Let's begin with a nanobody and the way it sits on its target, a dehydrogenase from Vibrio.

Here is the target: MSYNAQEQAVIDTVNYYITGVESKKDAKENIEKAFYSSTNLHSVGADGTLEFLPRDALVQYVTGDMPETIGEILAVEVINDMALVKVRLILKEFDFFDYLTLLKLDSGWKIVSKTFTIIDK

And here is the starting nanobody: DVQLVESGGGLVQPGGSLRLSCAASGFTISRYYMGWFRQAPGKEREFIGAIRGPSGKTFYAVSVKGRFTISRDNSKNTLYLQMNSLRPEDTAVYYCAATAGVFLSLGTLYSYWGQGTLVTVSS

Backbone model:
């Protein structure tokens, strides 16, 4: 799939996240390049309630015992200074599916929200 | 009151087996994600494995995969860890824990913890 310049800039930001998750040893630096510092991650918890986690919990997970992962961008949409990106993280025993929202700030594109779910295999 | 109580720890020879139990009260374990962790002297707490609520799917750290099995009995509200082919490096205090969160290996997200049961693997 061919991407225009705006879409590619958004993809470059999301690729820092994917690189951080895949490589792990530079995970903190890459995740901080991708995610705005106060970004929360949201999912439905086991009890059916809203779970939210700060960005730094993602860093802790990735640098800890997160299994080997391959990341894949499924879709990119850009409207002016806002973007939506869908990502699949492929693991041996389950997948993450992410809806990422991004804003174009003076410092560049940043992920400002992650909403995600897990599909067990 | 929510309580997790581990039992079944003890001294076992290398190559031996041991089954740990974690009795839960004050909540229903099948509605939560349940995990096992261990902490050896002078080391950080280590994720061993977990069981994800509705699916019953189990996950294991590389260091124990193939040797340890997590199961549960929902009618007794009890989680189990079957440990086989034990090695001296498995010596640790073993903890069960509960979380609603999906990052199963991240111990800081577990809301409820047992007090631990000591497993010593030595000849």
């Amino acid at each position: 799939m061919s991407y225009n310049a705006q879409e590619q800039a958004v993809i470059d930001t999301v690729n820092y996240y994917i690189t951080g998750v895949e490589s792990k040893k530079d995970a903190k630096e890459n995740i901080e390049k991708a995610f705005y510092s106060s970004t929360n991650l949201h999912s439905v918890g086991a009890d059916g309630t809203l779970e939210f986690l700060p960005r730094d919990a993602l860093v802790q997970y990735v640098t800890g015992d997160m299994p080997e992962t391959i990341g894949e961008i499924l879709a990119v949409e850009v409207i002016n200074d806002m973007a939506l990106v869908k990502v699949r993280l492929i693991l041996k025993e389950f997948d993450f599916f992410d809806y990422l929202t991004l804003l174009k700030l003076d410092s560049g594109w940043k992920i400002v929200s992650k909403t995600f779910t897990i599909i067990d295999k | 009151d929510v309580q997790l109580v581990e039992s079944g720890g003890g001294l076992v020879q290398p190559g031996g087996s041991l089954r740990l139990s974690c009795a839960a009260s004050g909540f229903t374990i099948s509605r939560y994600y349940m995990g096992w962790f261990r902490q050896a002297p002078g080391k950080e707490r280590e994720f061993i494995g977990a069981i994800r609520g509705p699916s019953g799917k189990t996950f294991y750290a590389v260091s124990v995969k193939g040797r340890f099995t997590i199961s549960r009995d929902n009618s007794k509200n009890t989680l189990y860890l079957q440990m086989n082919s034990l090695r001296p490096e498995d010596t640790a205090v073993y903890y069960c824990a509960a979380t609603a969160g999906v990052f199963l290996s991240l111990g800081t997200l577990y809301s409820y913890w047992g007090q631990g049961t000591l497993v010593t693997v030595s000849s």

None of these binders has been made or tested, so every structure and binding effect is a prediction. Residues are numbered sequentially along each chain, without an antibody numbering scheme.

The nanobody's CDR3 loop sets F103 among the target's L41, L53, L58, Y61, F96 and F116. From CDR2, R52 and K57 form salt bridges with target D120 and E93, respectively, while CDR1 rests against the target loop carrying A46 and D47. Each mutant is made from, and compared with, the best design so far, which we'll call the parent sequence. Mutations are always in the nanobody.

## Mutant 1: T99->V

We start in CDR3, where T99, which only grazes target A46, becomes valine. Predicted affinity decreases sharply, and the mutant has no reliable placement on the target. So faint a contact doesn't explain that, though the threonine hydroxyl may help shape the loop.

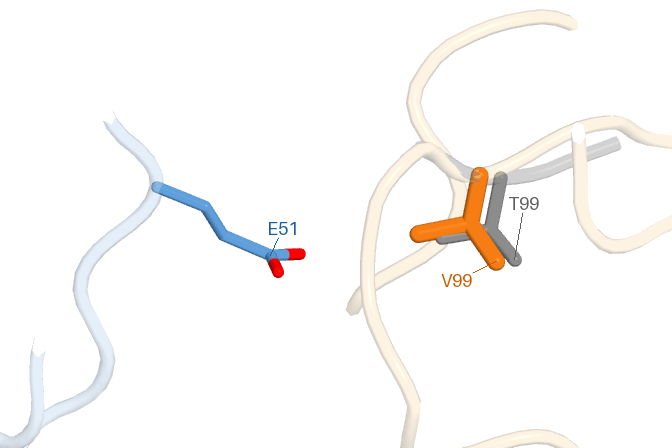
T99->V is shown with target E51, with the old side chain gray, the new one orange and the target blue. Each close-up shows one of several predicted models, with close polar atoms joined by dashes; the text follows the consensus of the predictions, so the two can differ.

## Mutant 2: Y33->F/G101->A

In CDR1, Y33 rests on target A46, and in CDR3, G101 just reaches target E51. Removing a hydroxyl from one and adding a methyl to the other is predicted to weaken binding greatly. No dependable complex emerges, and either mutation could be responsible.

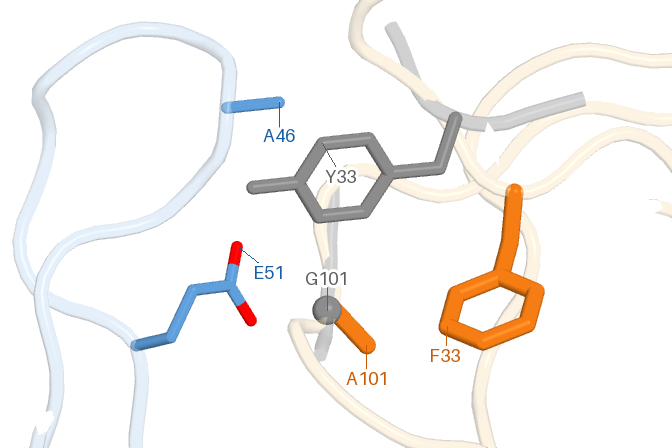
Y33->F/G101->A appears with target A46 and E51.

## Mutant 3: Y32->F/L106->K

Now take Y32 in CDR1, which lies against target D47, and L106 in CDR3, which covers A57, Q60 and Y61 on a target helix. Together, these mutations are predicted to diminish binding severely, leaving the nanobody's position uncertain. A charge may sit poorly on that helix face, but we can't separate the two effects.

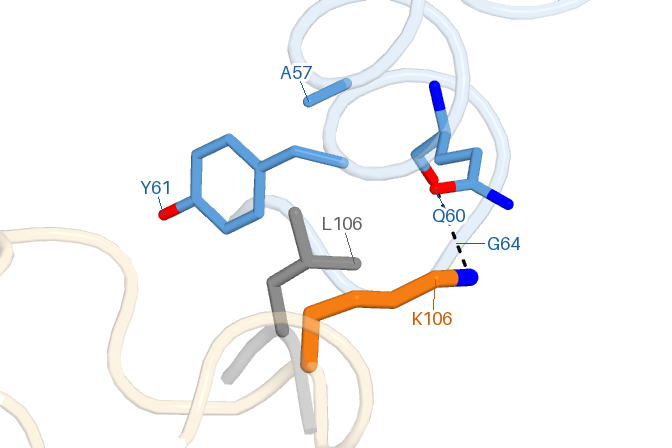
Here is L106->K with target A57, Q60, Y61 and G64.

## Mutant 4: L106->N

This time only L106 changes, offering the same target helix a polar amide. The result is a large decrease in predicted affinity, with no trustworthy binding arrangement. The helix probably needs leucine's nonpolar surface, which would fit the lysine mutant too.

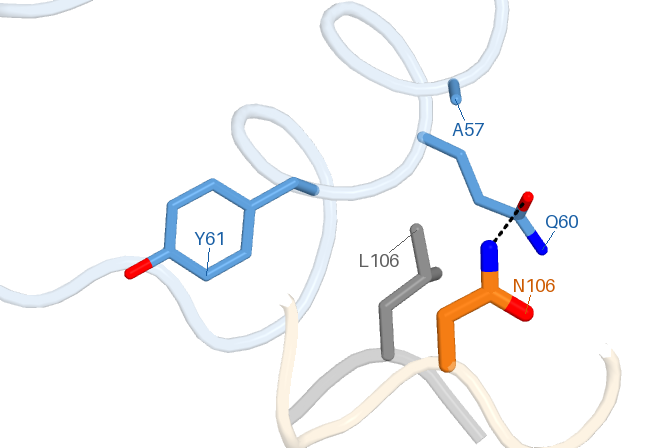
L106->N is drawn with target A57, Q60 and Y61.

## Mutant 5: Y33->W/S105->K

Here we enlarge both Y33, which lies on target A46, and CDR3's S105, which meets target D65. The pair is predicted to weaken binding substantially. Lysine beside aspartate sounds attractive, but there is no credible bound structure to show a salt bridge or tell us which mutation is at fault.

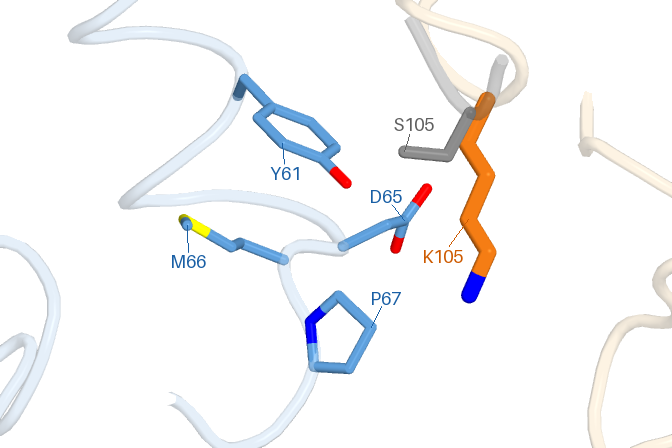
This view shows S105->K with target Y61, D65, M66 and P67.

## Mutant 6: F103->R

Recall that F103 in CDR3 sits among the target's leucines and aromatic rings. With arginine there, predicted affinity decreases steeply, and the nanobody finds no clear seat. The likely reason is that a charged group pays heavily to leave water for a hydrophobic pocket.

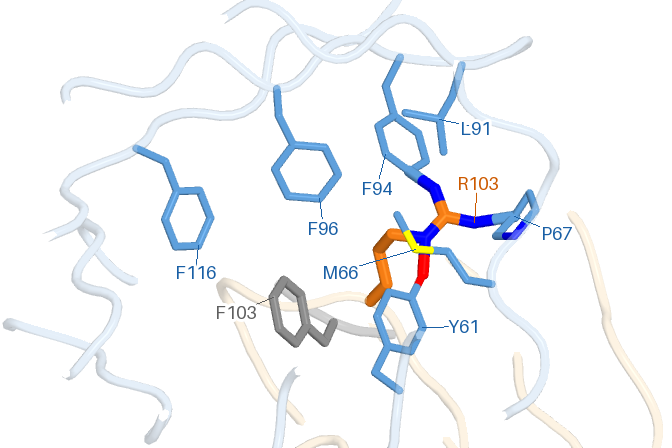
F103->R appears with target residues including Y61, F94, F96 and F116.

## Mutant 7: G101->K/F103->D

Next, lysine replaces G101, at the edge of target E51, and aspartate replaces F103 in the hydrophobic pocket. This is predicted to diminish binding greatly, and the new contacts can't be assigned with confidence. Given the arginine result, a charge at 103 is a reasonable suspect, though the lysine may contribute.

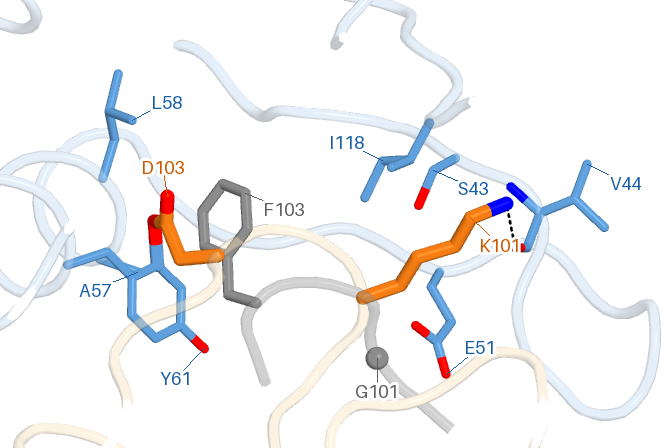
G101->K/F103->D is shown with target residues including E51, L58 and Y61.

## Mutant 8: Y33->V/F103->Y

Suppose we shrink Y33, on target A46, and give the F103 ring a hydroxyl inside its pocket. Predicted affinity decreases dramatically, without a convincing bound arrangement. Even one buried polar group may be costly, but valine at 33 could also be the cause.

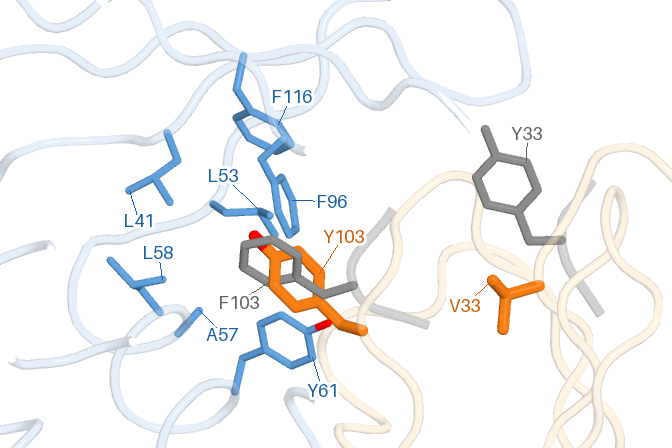
Here is Y33->V/F103->Y with target residues including L41, L58, Y61 and F96.

## Mutant 9: K57->E/A100->Y

In CDR2, K57 pairs with target E93, touches target D120 and hydrogen-bonds to the backbone of target K121. In CDR3, A100 shares a backbone hydrogen bond with target A46. Changing both is predicted to weaken binding severely, and no reliable complex results. Glutamate may repel the acidic patch, or tyrosine may crowd the target loop.

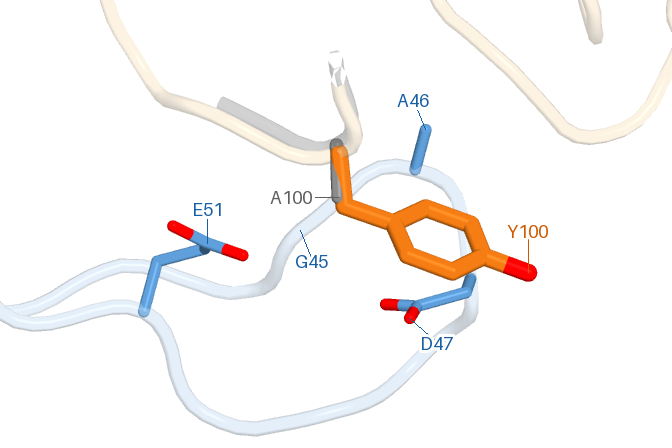
A100->Y, laid onto the parent sequence's pose, is shown with target G45, A46, D47 and E51.

## Mutant 10: Y33->N

Still working from the starting design, we exchange the Y33 ring, which lies on target A46, for a small amide. Predicted affinity increases, and Y33->N enters the parent sequence. N33 only brushes target A46, so added contact doesn't explain the gain. Perhaps a small polar residue lets the neighboring loops settle more comfortably.

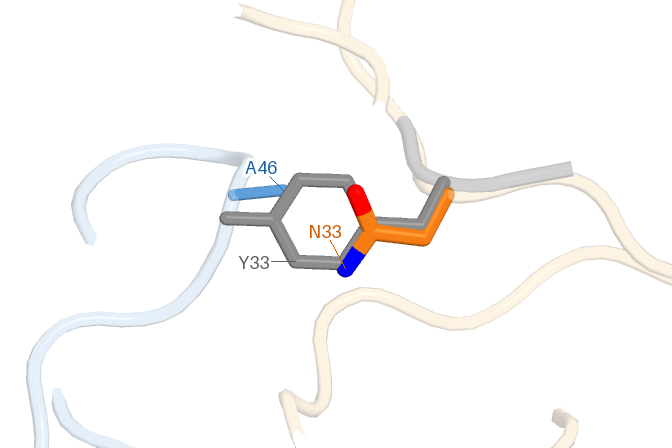
Y33->N is drawn beside target A46.

## Mutant 11: F59->T

Over in CDR2, F59 leans on target E93 and F94. Threonine here is predicted to diminish binding sharply. T59 makes no lasting contact, and the nanobody's R52 and K57 lose their packing against target D120 and E93, respectively. The ring seems to support this whole stretch of interface.

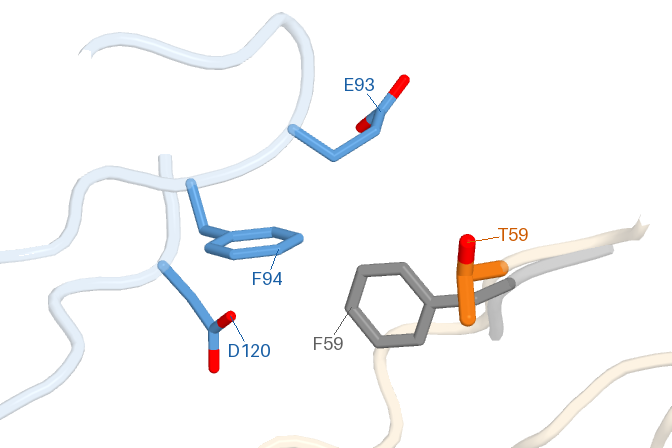
F59->T appears with target E93, F94 and D120.

## Mutant 12: N33->M/F59->D

Now methionine replaces N33, which skims target A46, and aspartate replaces F59 against target E93 and F94. We see a large decrease in predicted affinity and no well-defined complex. Losing the ring and placing an acid near target E93 could both hurt, and so could the methionine.

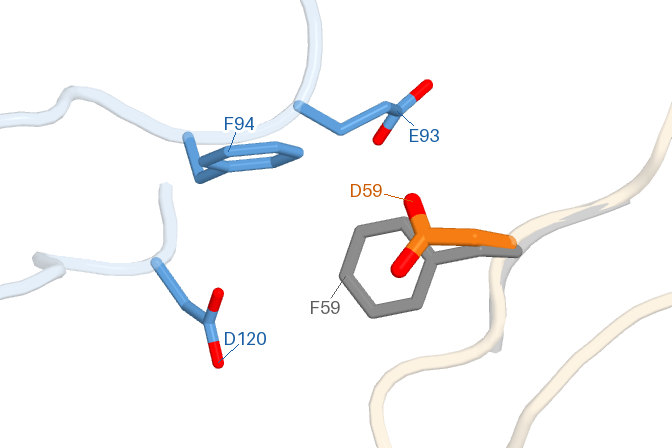
F59->D, overlaid on the parent sequence's pose, is shown with target E93, F94 and D120.

## Mutant 13: N33->F/T108->V

Both of these residues make only glancing contact, N33 with target A46 and CDR3's T108 with target Q60. Making them nonpolar is predicted to weaken binding greatly. F33 presses on target A46 and the nanobody's Y32 gains contact with target D47, but its R52 stops packing on target D120. V108 remains marginal. Bulk at 33 may shift the fit, although this pair doesn't isolate it.

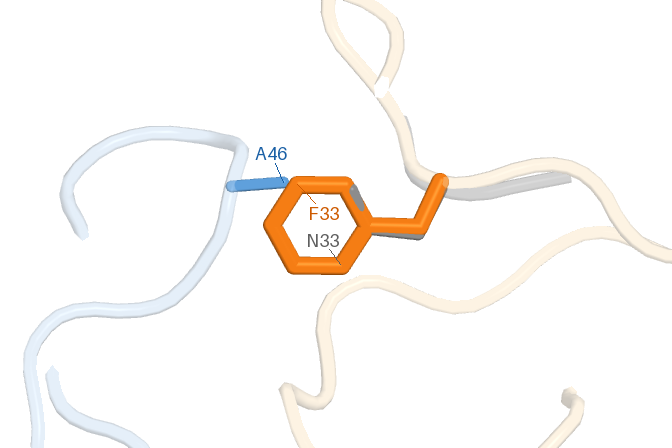
This view shows N33->F with target A46.

## Mutant 14: G101->S/V102->S

Back in CDR3, G101 hardly reaches target E51, while V102 lies on target F116 and I118. Turning both into serine is predicted to strengthen binding, so both mutations join the parent sequence.

Each serine hydrogen-bonds to target E51, with S102 also using its backbone and keeping contact with target F116. Elsewhere, the nanobody's S55 gains packing on target D120, and its L106 loses touch with target A57. Giving the glutamate polar partners plausibly helps, but neither serine can take the credit alone.

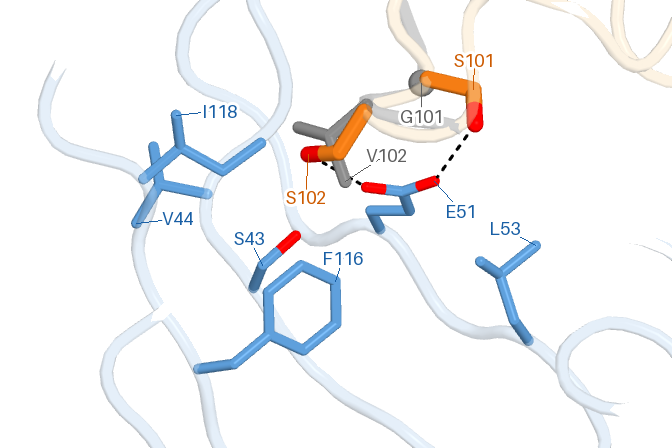
G101->S/V102->S is drawn with target residues including E51, F116 and I118.

## Mutant 15: S55->T/A100->K

In CDR2, S55 touches and hydrogen-bonds to target D120. In CDR3, A100 bonds to the backbone of target A46 and rests on target D47. Threonine and lysine together are predicted to boost binding, and we carry both forward.

T55 and K100 keep those contacts, and K100 adds a salt bridge to target D47. The nanobody's R31, P54 and L106 gain contact with target D47, A46 and A57, respectively, although its S102 loses the hydrogen bonds to target E51. The new charge pair is a plausible explanation, but threonine may contribute too.

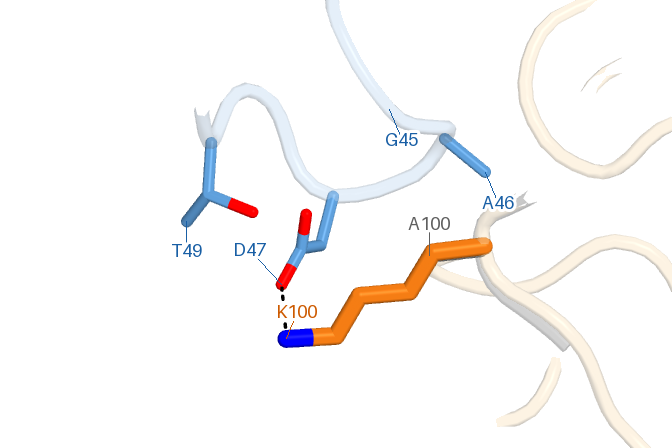
A100->K appears with target G45, A46, D47 and T49.

## Mutant 16: K57->Y/S101->K

Remember that K57 forms a salt bridge with target E93 and bonds to the backbone of target K121, while S101 hydrogen-bonds to target E51. When both change, predicted affinity decreases steeply.

Y57 hydrogen-bonds to target E93 and still touches target D120, and K101 lies against target E51 and L53 without a salt bridge. The nanobody's S102 regains its bonds to target E51 but leaves target I118. The new contacts apparently don't repay the lost ones.

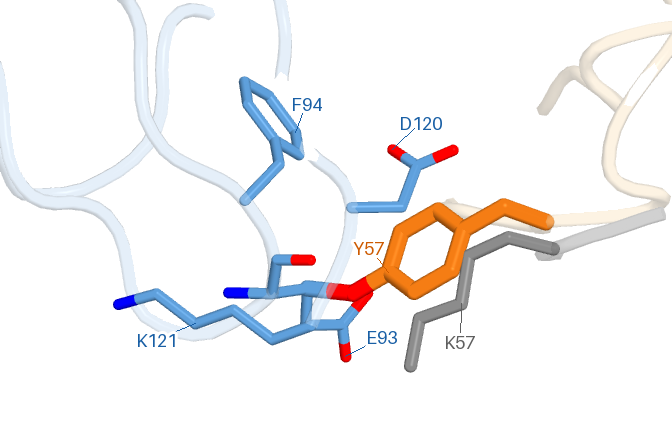
Here is K57->Y with target E93, F94, D120 and K121.

## Mutant 17: N33->M

We return to N33, in light contact with target A46, and substitute methionine alone. This is predicted to diminish binding greatly, so asparagine stays. M33 packs against target A46, as tyrosine and phenylalanine do, which suggests that a large side chain there interferes with the wider fit.

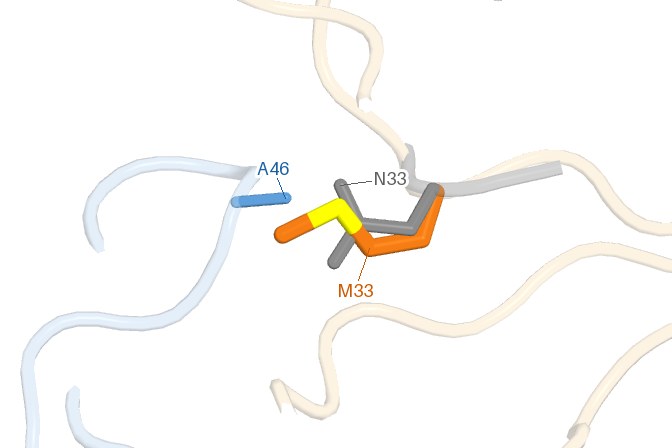
N33->M is shown beside target A46.

## What this target wants

The best design is mutant 15, carrying Y33->N/S55->T/A100->K/G101->S/V102->S. Its predicted affinity is far higher than the starting design's, though the modelled interface is only moderately certain.

Here is its sequence: DVQLVESGGGLVQPGGSLRLSCAASGFTISRYNMGWFRQAPGKEREFIGAIRGPTGKTFYAVSVKGRFTISRDNSKNTLYLQMNSLRPEDTAVYYCAATKSSFLSLGTLYSYWGQGTLVTVSS

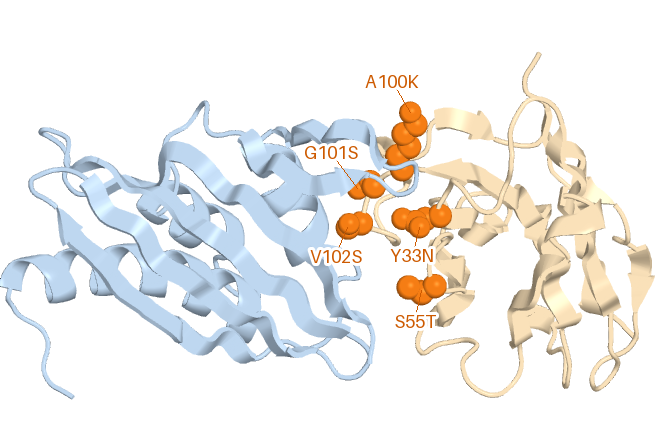
The whole final complex shows the target in pale blue and the nanobody in pale orange, with side chains that differ from the start as orange spheres.

So what should we take away? The predictions favor a nanobody with hydrophobic anchors: F103 in the target's pocket, L106 on its helix and F59 against target F94. Around them, they favor partners for the target's acids: R52 and T55 for target D120, K57 for target E93, K100 for target D47 and S101 for target E51, with a small S102 alongside. Support for these polar choices comes from contacts and paired mutations, so their individual worth is less certain.

At the nanobody's position 33, the predictions prefer small, polar asparagine, even though larger residues touch more of the target, and at 99 they prefer threonine to valine. What they warn against is bulk at 33, a charge at 103, a polar residue at 106 and the loss of the ring at 59.